Mutating a minibinder against a TolC family protein

The target was a TolC family protein from unclassified Syntrophobacteraceae.

Target sequence: MDAIRKTQEDFPRQIRVQVEDAGRQLEVARANLKTAQVAVAQAEENRRITLVQYREQVIVFSEVLDAEVSLTRARTSHAEALYGYQLAWVDLERTTGGPLPPPTAPTGSLEPRQAAESNR

Starting binder sequence: MSEFKEKFEELEDEILETLKKASKKFDHIEKKAADNGGPDVDDFEDLRNYFRNLGKQAEELAELQKEWEEEDEKDRKKKKLKKKRKLKD

Here is the predicted structure of the unmutated complex.
């Protein structure tokens, strides 16, 4: 009985540490997602420019391929960040013992101009 | 030479088609994230298969380039030999 009671007296502290760790992991996942979104946007613009140059016969196919692979790499990292955010959210729900409001994918939550985001 | 051009064009089109399929999968993943929680393991397995195919296609392109360079080198050696024999006349 005393050993069980000691375990129960430590239980709130162990839960608090687990919740704080899950919260930090969610914050890291959000930062990774934002970084990946920026990288995708940069790769998309580079791809656009490269395709124009290729159509104008200024560059060769290997340069188009490099731009496409770079965009694919950035989109892969973005997909991985989306998955990591999903996992961090699920872990937080399990740690807090109940369902949380569903997360929305970070899509410029700091941006007041949401009309540009509606095309997404 | 025109045979190599056709082989290059066919392989380049296959590579672009594989990239198009991967792009569609990424679009699907992003829609899932907006609607109901994002990608699953099957989505990443599909991407891995597309990337594996892309890797094979890139290696095929490199091998085709190597074959073309070897044929070009042979043609240059034949021209040098013909020029050298003509000068001996």
């Amino acid at each position: 009985m005393d050993a069980i009671r000691k375990t129960q007296e430590d239980f709130p502290r162990q839960i608090r540490v687990q919740v704080e760790d899950a919260g930090r992991q969610l914050e890291v996942a959000r930062a990774n997602l934002k970084t990946a979104q920026v990288a995708v946007a940069q790769a998309e613009e580079n791809r656009r420019i490269t395709l124009v140059q290729y159509r104008e016969q200024v560059i060769v196919f290997s340069e188009v391929l490099d731009a496409e692979v770079s965009l694919t790499r950035a989109r892969t990292s973005h997909a991985e960040a989306l998955y990591g955010y999903q996992l961090a959210w699920v872990d937080l729900e399990r740690t807090t013992g109940g369902p949380l409001p569903p997360p929305t994918a970070p899509t410029g939550s700091l941006e007041p101009r949401q009309a540009a985001e509606s095309n997404r | 030479m025109s045979e190599f051009k056709e082989k290059f064009e066919e392989l380049e089109d296959e590579i672009l088609e594989t990239l198009k399929k991967a792009s569609k999968k990424f679009d699907h993943i992003e829609k899932k994230a907006a609607d109901n929680g994002g990608p699953d393991v099957d989505d990443f397995e599909d991407l891995r298969n597309y990337f594996r195919n892309l890797g094979k296609q890139a290696e095929e392109l490199a091998e085709l380039q190597k074959e073309w360079e070897e044929e070009d080198e042979k043609d240059r050696k034949k021209k040098k030999l013909k020029k050298k024999r003509k000068l001996k006349d």

All structures and binding outcomes described here were computed, and none was measured by experiment.

The binder was first changed by L19M, in helix 1, and predicted binding was impaired. The leucine had rested against target E68, whereas the methionine variant could not be placed on the target with confidence. Both side chains are hydrophobic, so leucine's branched, less flexible shape may have mattered. The starting design remained the incumbent, the best design so far and the parent of the next variant.

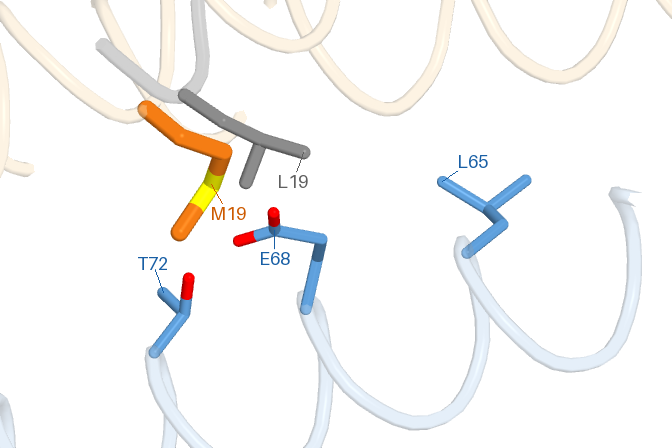
Binder mutation L19M is shown with the old side chain in gray, the new one in orange, and target L65, E68 and T72 in blue. Each close-up shows one of several predicted models, with close polar atoms joined by dashes; a bond that most other predictions lack is treated as absent in the text.

For K7Q with G38M, the computed effect on binding was unfavorable. Binder K7, in helix 1, had made no lasting contact, while G38, in a loop, had only grazed target Q86. No reliable binding arrangement emerged. The loop may have needed glycine's backbone freedom, although K7Q could also have contributed.

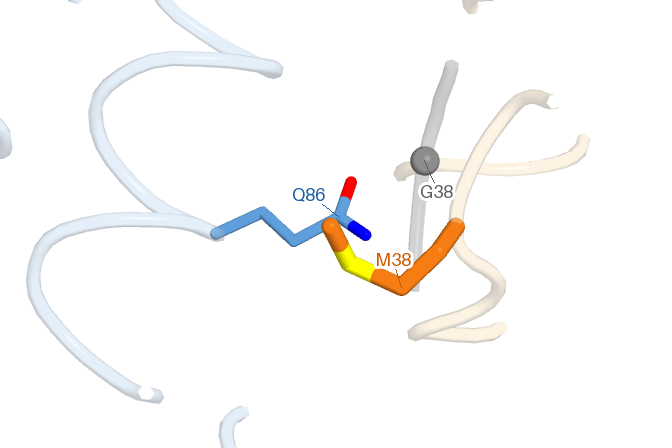
G38M is shown near target Q86, with the variant superimposed on the earlier pose.

Following F26Y and Q65E, the complex showed improved predicted binding. In helix 1, binder F26 had lain across target T72, R75, T76 and A79. Tyrosine instead met R75 and H78 and formed a hydrogen bond to H78, as its added hydroxyl allows. In helix 2, binder Q65 had lacked a steady partner, and E65 just reached target S62.

The whole binder also shifted. Its V41, L47 and F51 gained contacts with target Y83, T76 and R73, respectively. Meanwhile, binder L16 left target F61, and target R75 lost its hydrogen bond to binder S23 and its salt bridge to binder D27. The tyrosine was a plausible source of the gain, but neither mutation was tested alone. Both passed into the new incumbent.

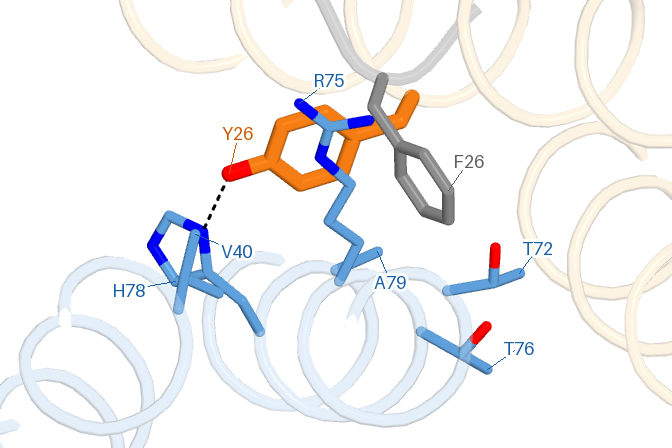
F26Y is shown among target V40, T72, R75, T76, H78 and A79.

The incumbent was changed by A33L and E65D, and a large impairment of predicted binding followed. Binder A33, in helix 1, had sat against target L82, and E65 had brushed target S62. The variant had no dependable placement. Leucine may have crowded a site suited to alanine's methyl group, but the shortened acid at position 65 could not be excluded as a cause. Neither mutation was kept.

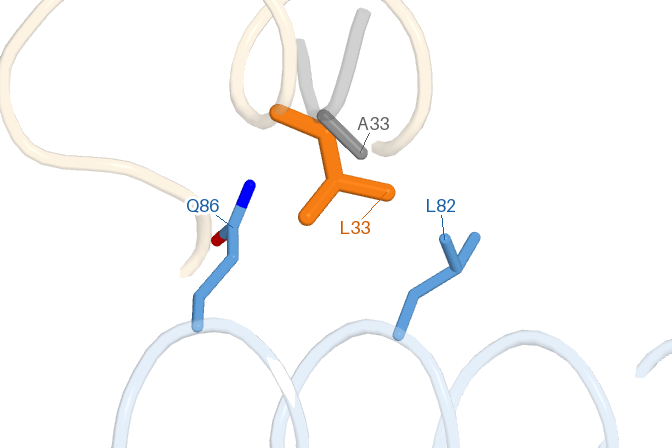
A33L is shown beside target L82 and Q86, overlaid on the earlier pose.

The modelled effect of L19E with E30D, both in helix 1, was unfavorable. Binder E19 kept leucine's contact with target E68 and gained a salt bridge to target R47, but it also brought two negative charges close together. Binder position 30 still skimmed target H78 and now T107 too, while binder L61 gained contacts with target S62 and L65. Repulsion from target E68 may have outweighed these additions, and the incumbent stood.

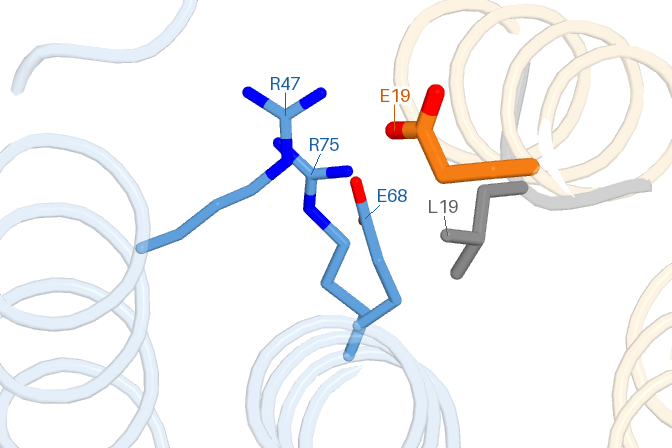
L19E is shown with target R47, E68 and R75, with the old binder overlaid on the new pose.

Following E12N alone, the complex showed severely impaired predicted binding. Binder E12, in helix 1, had leaned on target F61, and with asparagine the binder's position became uncertain. The mutation both shortened the side chain and removed its charge, and either loss could have been responsible. Glutamate was retained.

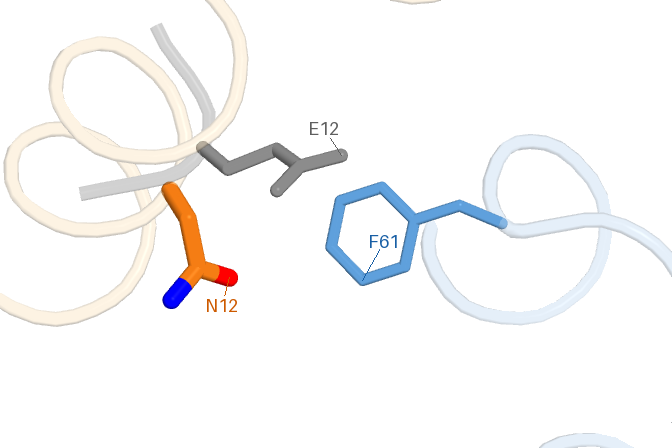
E12N is shown next to target F61.

Helix 1 was then changed by I15L and A33R, and computed binding fell sharply. Binder I15 and A33 had contacted target L65 and L82, respectively, but the variant yielded no trustworthy complex. A long, charged arginine seems a poor partner for leucine, though moving the side-chain branch at position 15 may also have spoiled the fit. The pair was discarded.

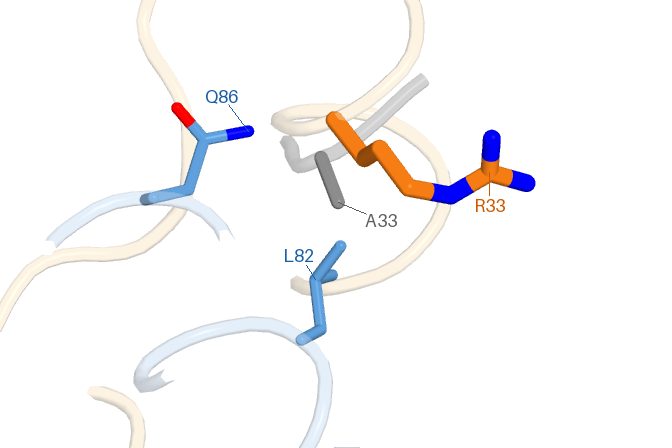
A33R is shown with target L82 and Q86.

For I29W with A33Y, the predicted effect was strongly unfavorable. These helix 1 positions had met target A79 and L82, respectively. With two large aromatic rings in their place, the binder had no well-defined position, perhaps because it could no longer approach the target helix closely. The incumbent was unchanged.

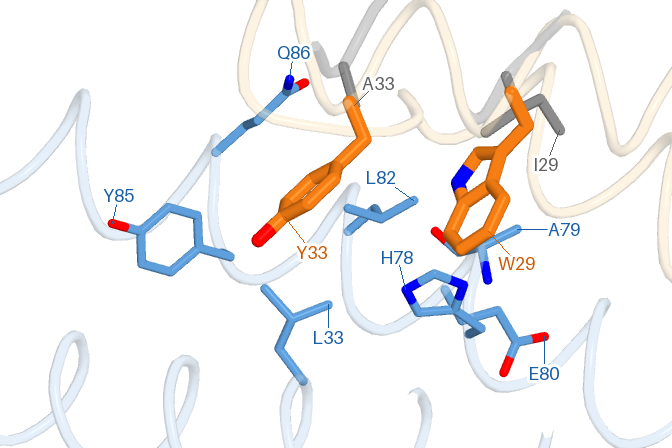
A33Y and I29W are overlaid on the earlier pose, near target residues including H78, A79, L82 and Q86.

Following R85F, the complex showed essentially unchanged predicted binding. Binder position 85 lay in helix 3, where neither arginine nor phenylalanine made steady contact with the target. That probably explains why so large a chemical change mattered so little. The variant was not adopted.

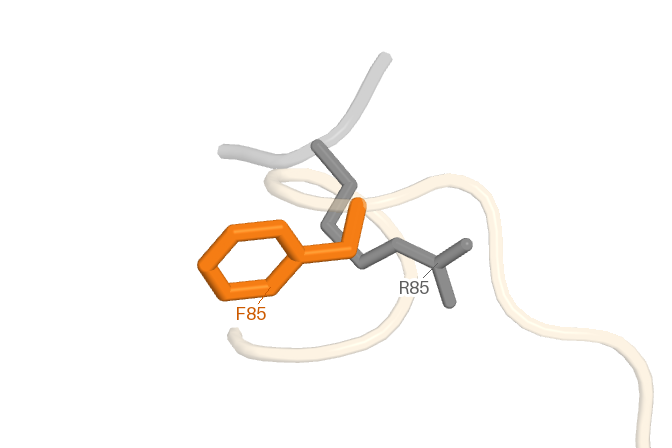
R85F is shown with the old binder overlaid on the new pose and no target residue close enough to draw.

The binder was changed by V41K, K84Q and R85F together, and predicted binding was enhanced. In helix 2, K41 lay against target Y83 just as valine had, while positions 84 and 85 in helix 3 stayed out of steady contact. Lysine's long chain and positive charge can suit an aromatic ring, but the contacts did not show why the variant improved. Since R85F alone had been neutral, the gain probably required at least one of the other two. All three entered the incumbent.

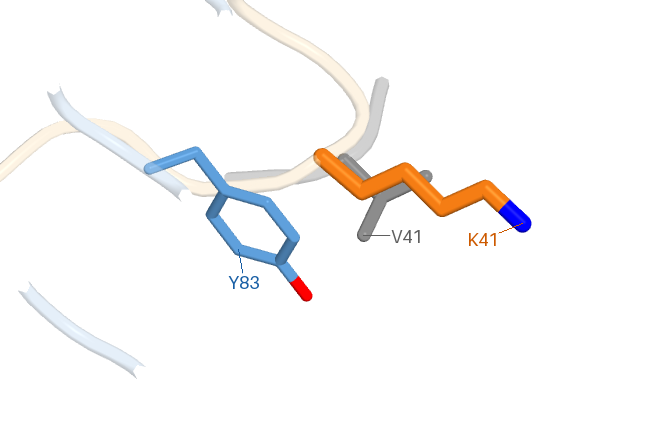
V41K is shown beside target Y83.

The computed effect of D89E on binding was about null. This terminal loop residue of the binder had no persistent target partner before or after, and the mutation preserved its charge. It was not carried forward.

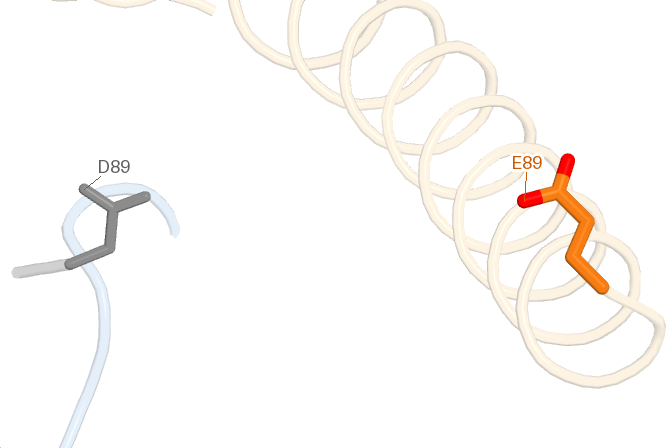
D89E is shown with the old binder superimposed on the new pose and no target residue nearby.

Following R48E, the complex showed greatly impaired predicted binding. Binder R48, in helix 2, had touched target T76 and formed a salt bridge with target E80. After the charge reversal, no convincing arrangement was found, most likely because an attraction to E80 had become a repulsion. Arginine stayed.

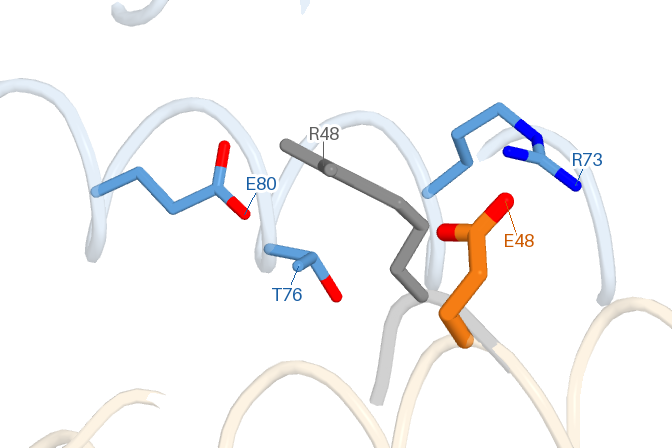
R48E is shown with target R73, T76 and E80.

Helix 2 was changed by L47Y and E65L, and a steep loss of modelled binding followed. Binder L47 had rested on target T76, and E65 had lightly touched target S62. The variant could not be positioned reliably and was dropped. Tyrosine may have been too bulky, or leucine ill suited to the polar edge of the interface.

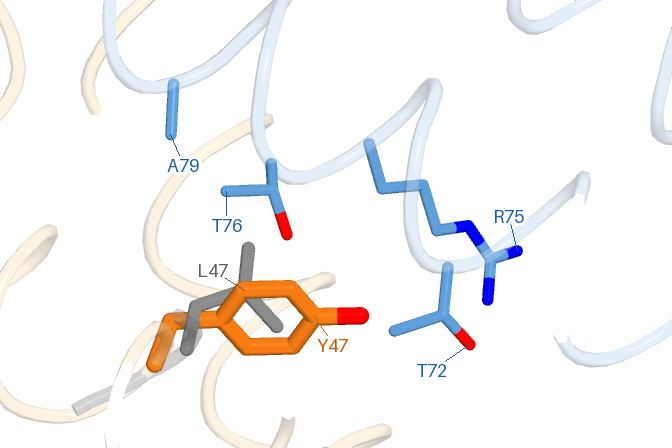
L47Y is overlaid on the earlier pose beside target T72, R75, T76 and A79.

For F44V, the predicted effect on binding was strongly favorable. At this helix 2 position, valine reached the same target residues as phenylalanine had: A79, E80 and Y83. Binder R48 also now lay against target E80, its salt-bridge partner. Removing the large ring may have let the helices settle together while preserving a hydrophobic contact. As the only mutation, F44V accounted for the gain, and this variant became the incumbent.

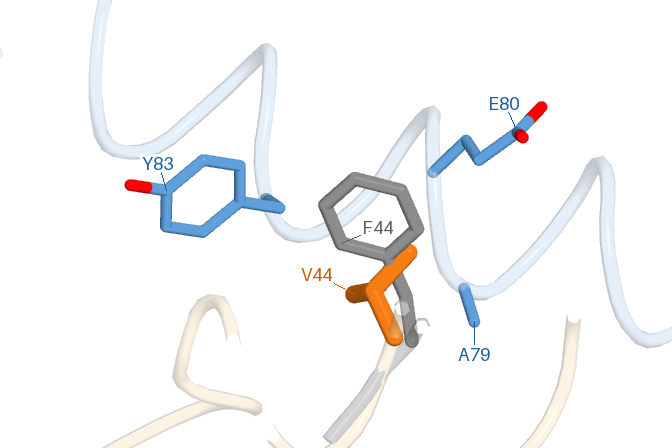
F44V is shown among target A79, E80 and Y83.

Following E12D, P39I and L47S, predicted binding was about the same, although the binder shifted. Its shorter D12 only grazed target F61. In the loop, I39 kept proline's contact with target L82 and its backbone hydrogen bond to Q86, and added Y83. Binder S47 exchanged leucine's contacts with target R75 and T76 for a backbone hydrogen bond to T76. Binder I15, V44 and L61 lost touch with target F61, A79 and S62, respectively.

Gains and losses may have cancelled, and the incumbent stood. The contrast with E12N hinted that charge mattered at position 12, although no salt bridge was seen there and the accompanying mutations clouded the comparison.

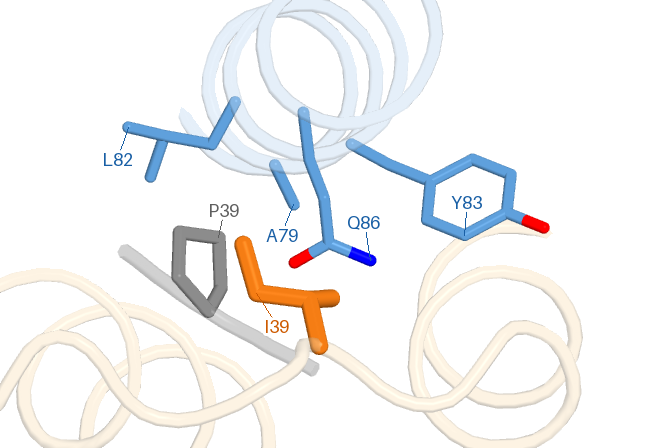
P39I is shown with target A79, L82, Y83 and Q86.

The binder was changed by E30L and D40R, with no net effect on computed binding. Position 30 in helix 1 still only brushed target H78, now along with L82, and loop position 40 remained at the fringe of target Y83. Such marginal contacts may explain why the charge changes were tolerated. Binder V44 and L47 lost contact with target Y83 and R75, respectively, and the variant was not adopted.

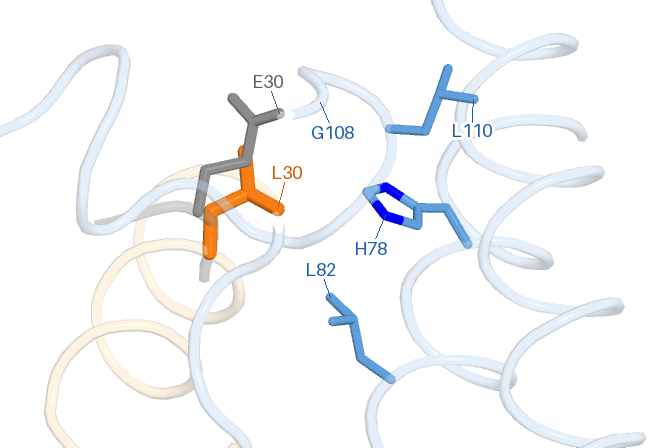
E30L is shown near target H78, L82, G108 and L110.

The predicted effect of L19H with Y26D was highly unfavorable. Binder L19 had met target E68, and Y26 had engaged target R75 and H78. The variant lacked a credible binding arrangement and was set aside. Aspartate might have complemented R75 in charge, but it offered neither tyrosine's ring nor its reach, and the more polar histidine could have added to the loss.

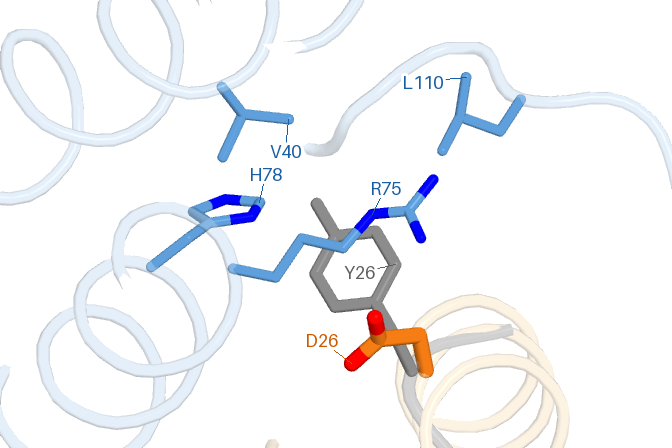
Y26D is overlaid on the earlier pose with target V40, R75, H78 and L110.

Following Y26E, D27Q and L61E, the complex showed much weaker predicted binding, and its geometry became uncertain. Binder D27 had no steady partner by this stage, but Y26 had lain against target R75 and H78, and L61, in helix 2, against target F61 and S62. Placing acids at both packing sites may have weakened separate parts of the interface at once. None of the mutations was kept.

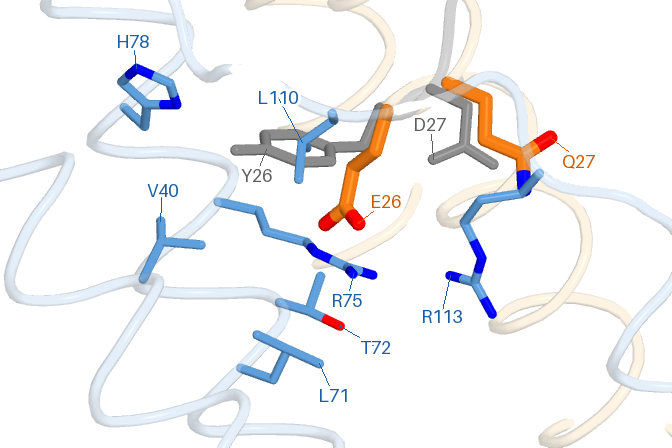
Y26E and D27Q are overlaid on the earlier pose, near target residues including L71, T72, R75 and H78.

The binder was changed by Y26N and A33L, and predicted binding was greatly impaired. Binder N26 still touched target R75 but lost both the contact and the hydrogen bond with H78. Binder L33 met target L82 as alanine had, so leucine could be accommodated here. Binder P39 gained target A79 but lost its hydrogen bond to Q86, while binder I29 and L47 parted from target A79 and R75, respectively. Either the missing ring or the added bulk could have loosened this region, and the incumbent was retained.

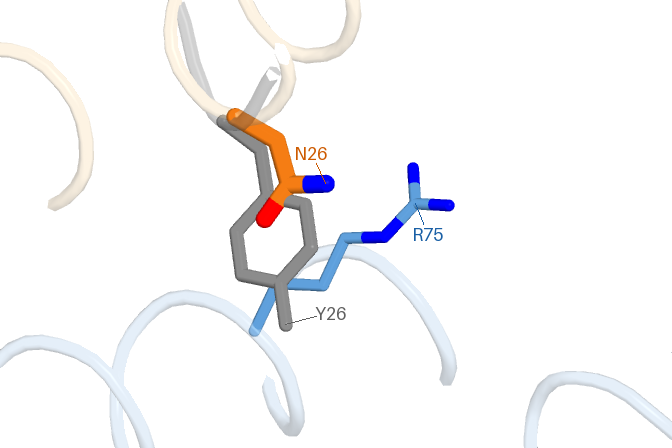
Y26N is shown beside target R75, with the old binder overlaid on the new pose.

The best design overall carried F26Y, V41K, F44V, Q65E, K84Q and R85F. It was predicted to bind far better than the starting design, and its interface was modelled with confidence.

Final binder sequence: MSEFKEKFEELEDEILETLKKASKKYDHIEKKAADNGGPDKDDVEDLRNYFRNLGKQAEELAELEKEWEEEDEKDRKKKKLKKQFKLKD

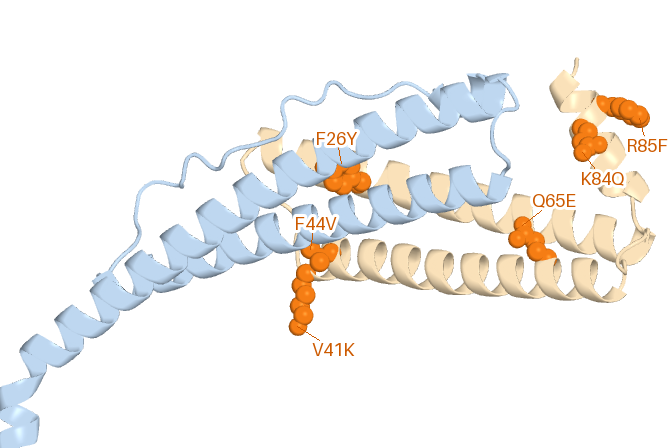
The final complex is shown with the target in pale blue, the binder in pale orange, and side chains that differ from the start as orange spheres.

For this target, the predictions favor a binder that lays two helices and their connecting loop closely along the helical surface from target F61 to Q86. On helix 1, they favor an acidic residue at position 12 beside target F61, leucine at 19 against target E68, and tyrosine at 26 to cover target R75 and hydrogen bond to H78. Binder I15, I29 and the small A33 supply nonpolar contacts to target L65, A79 and L82, while the loop backbone at position 39 bonds to target Q86.

On helix 2, the clearest predicted preferences are a compact valine over phenylalanine at 44 and a positive arginine at 48, facing target E80. Binder K41 meets target Y83, and the hydrophobic L47, F51, L54, A58 and L61 continue the binder's contact face. The predictions argue against acids facing target E68 or E80 and against asparagine at 12 or methionine at 19. Less directly, because the evidence comes from combined mutations, they disfavor losing the ring at 26 or adding bulk at 29, 33 and 47.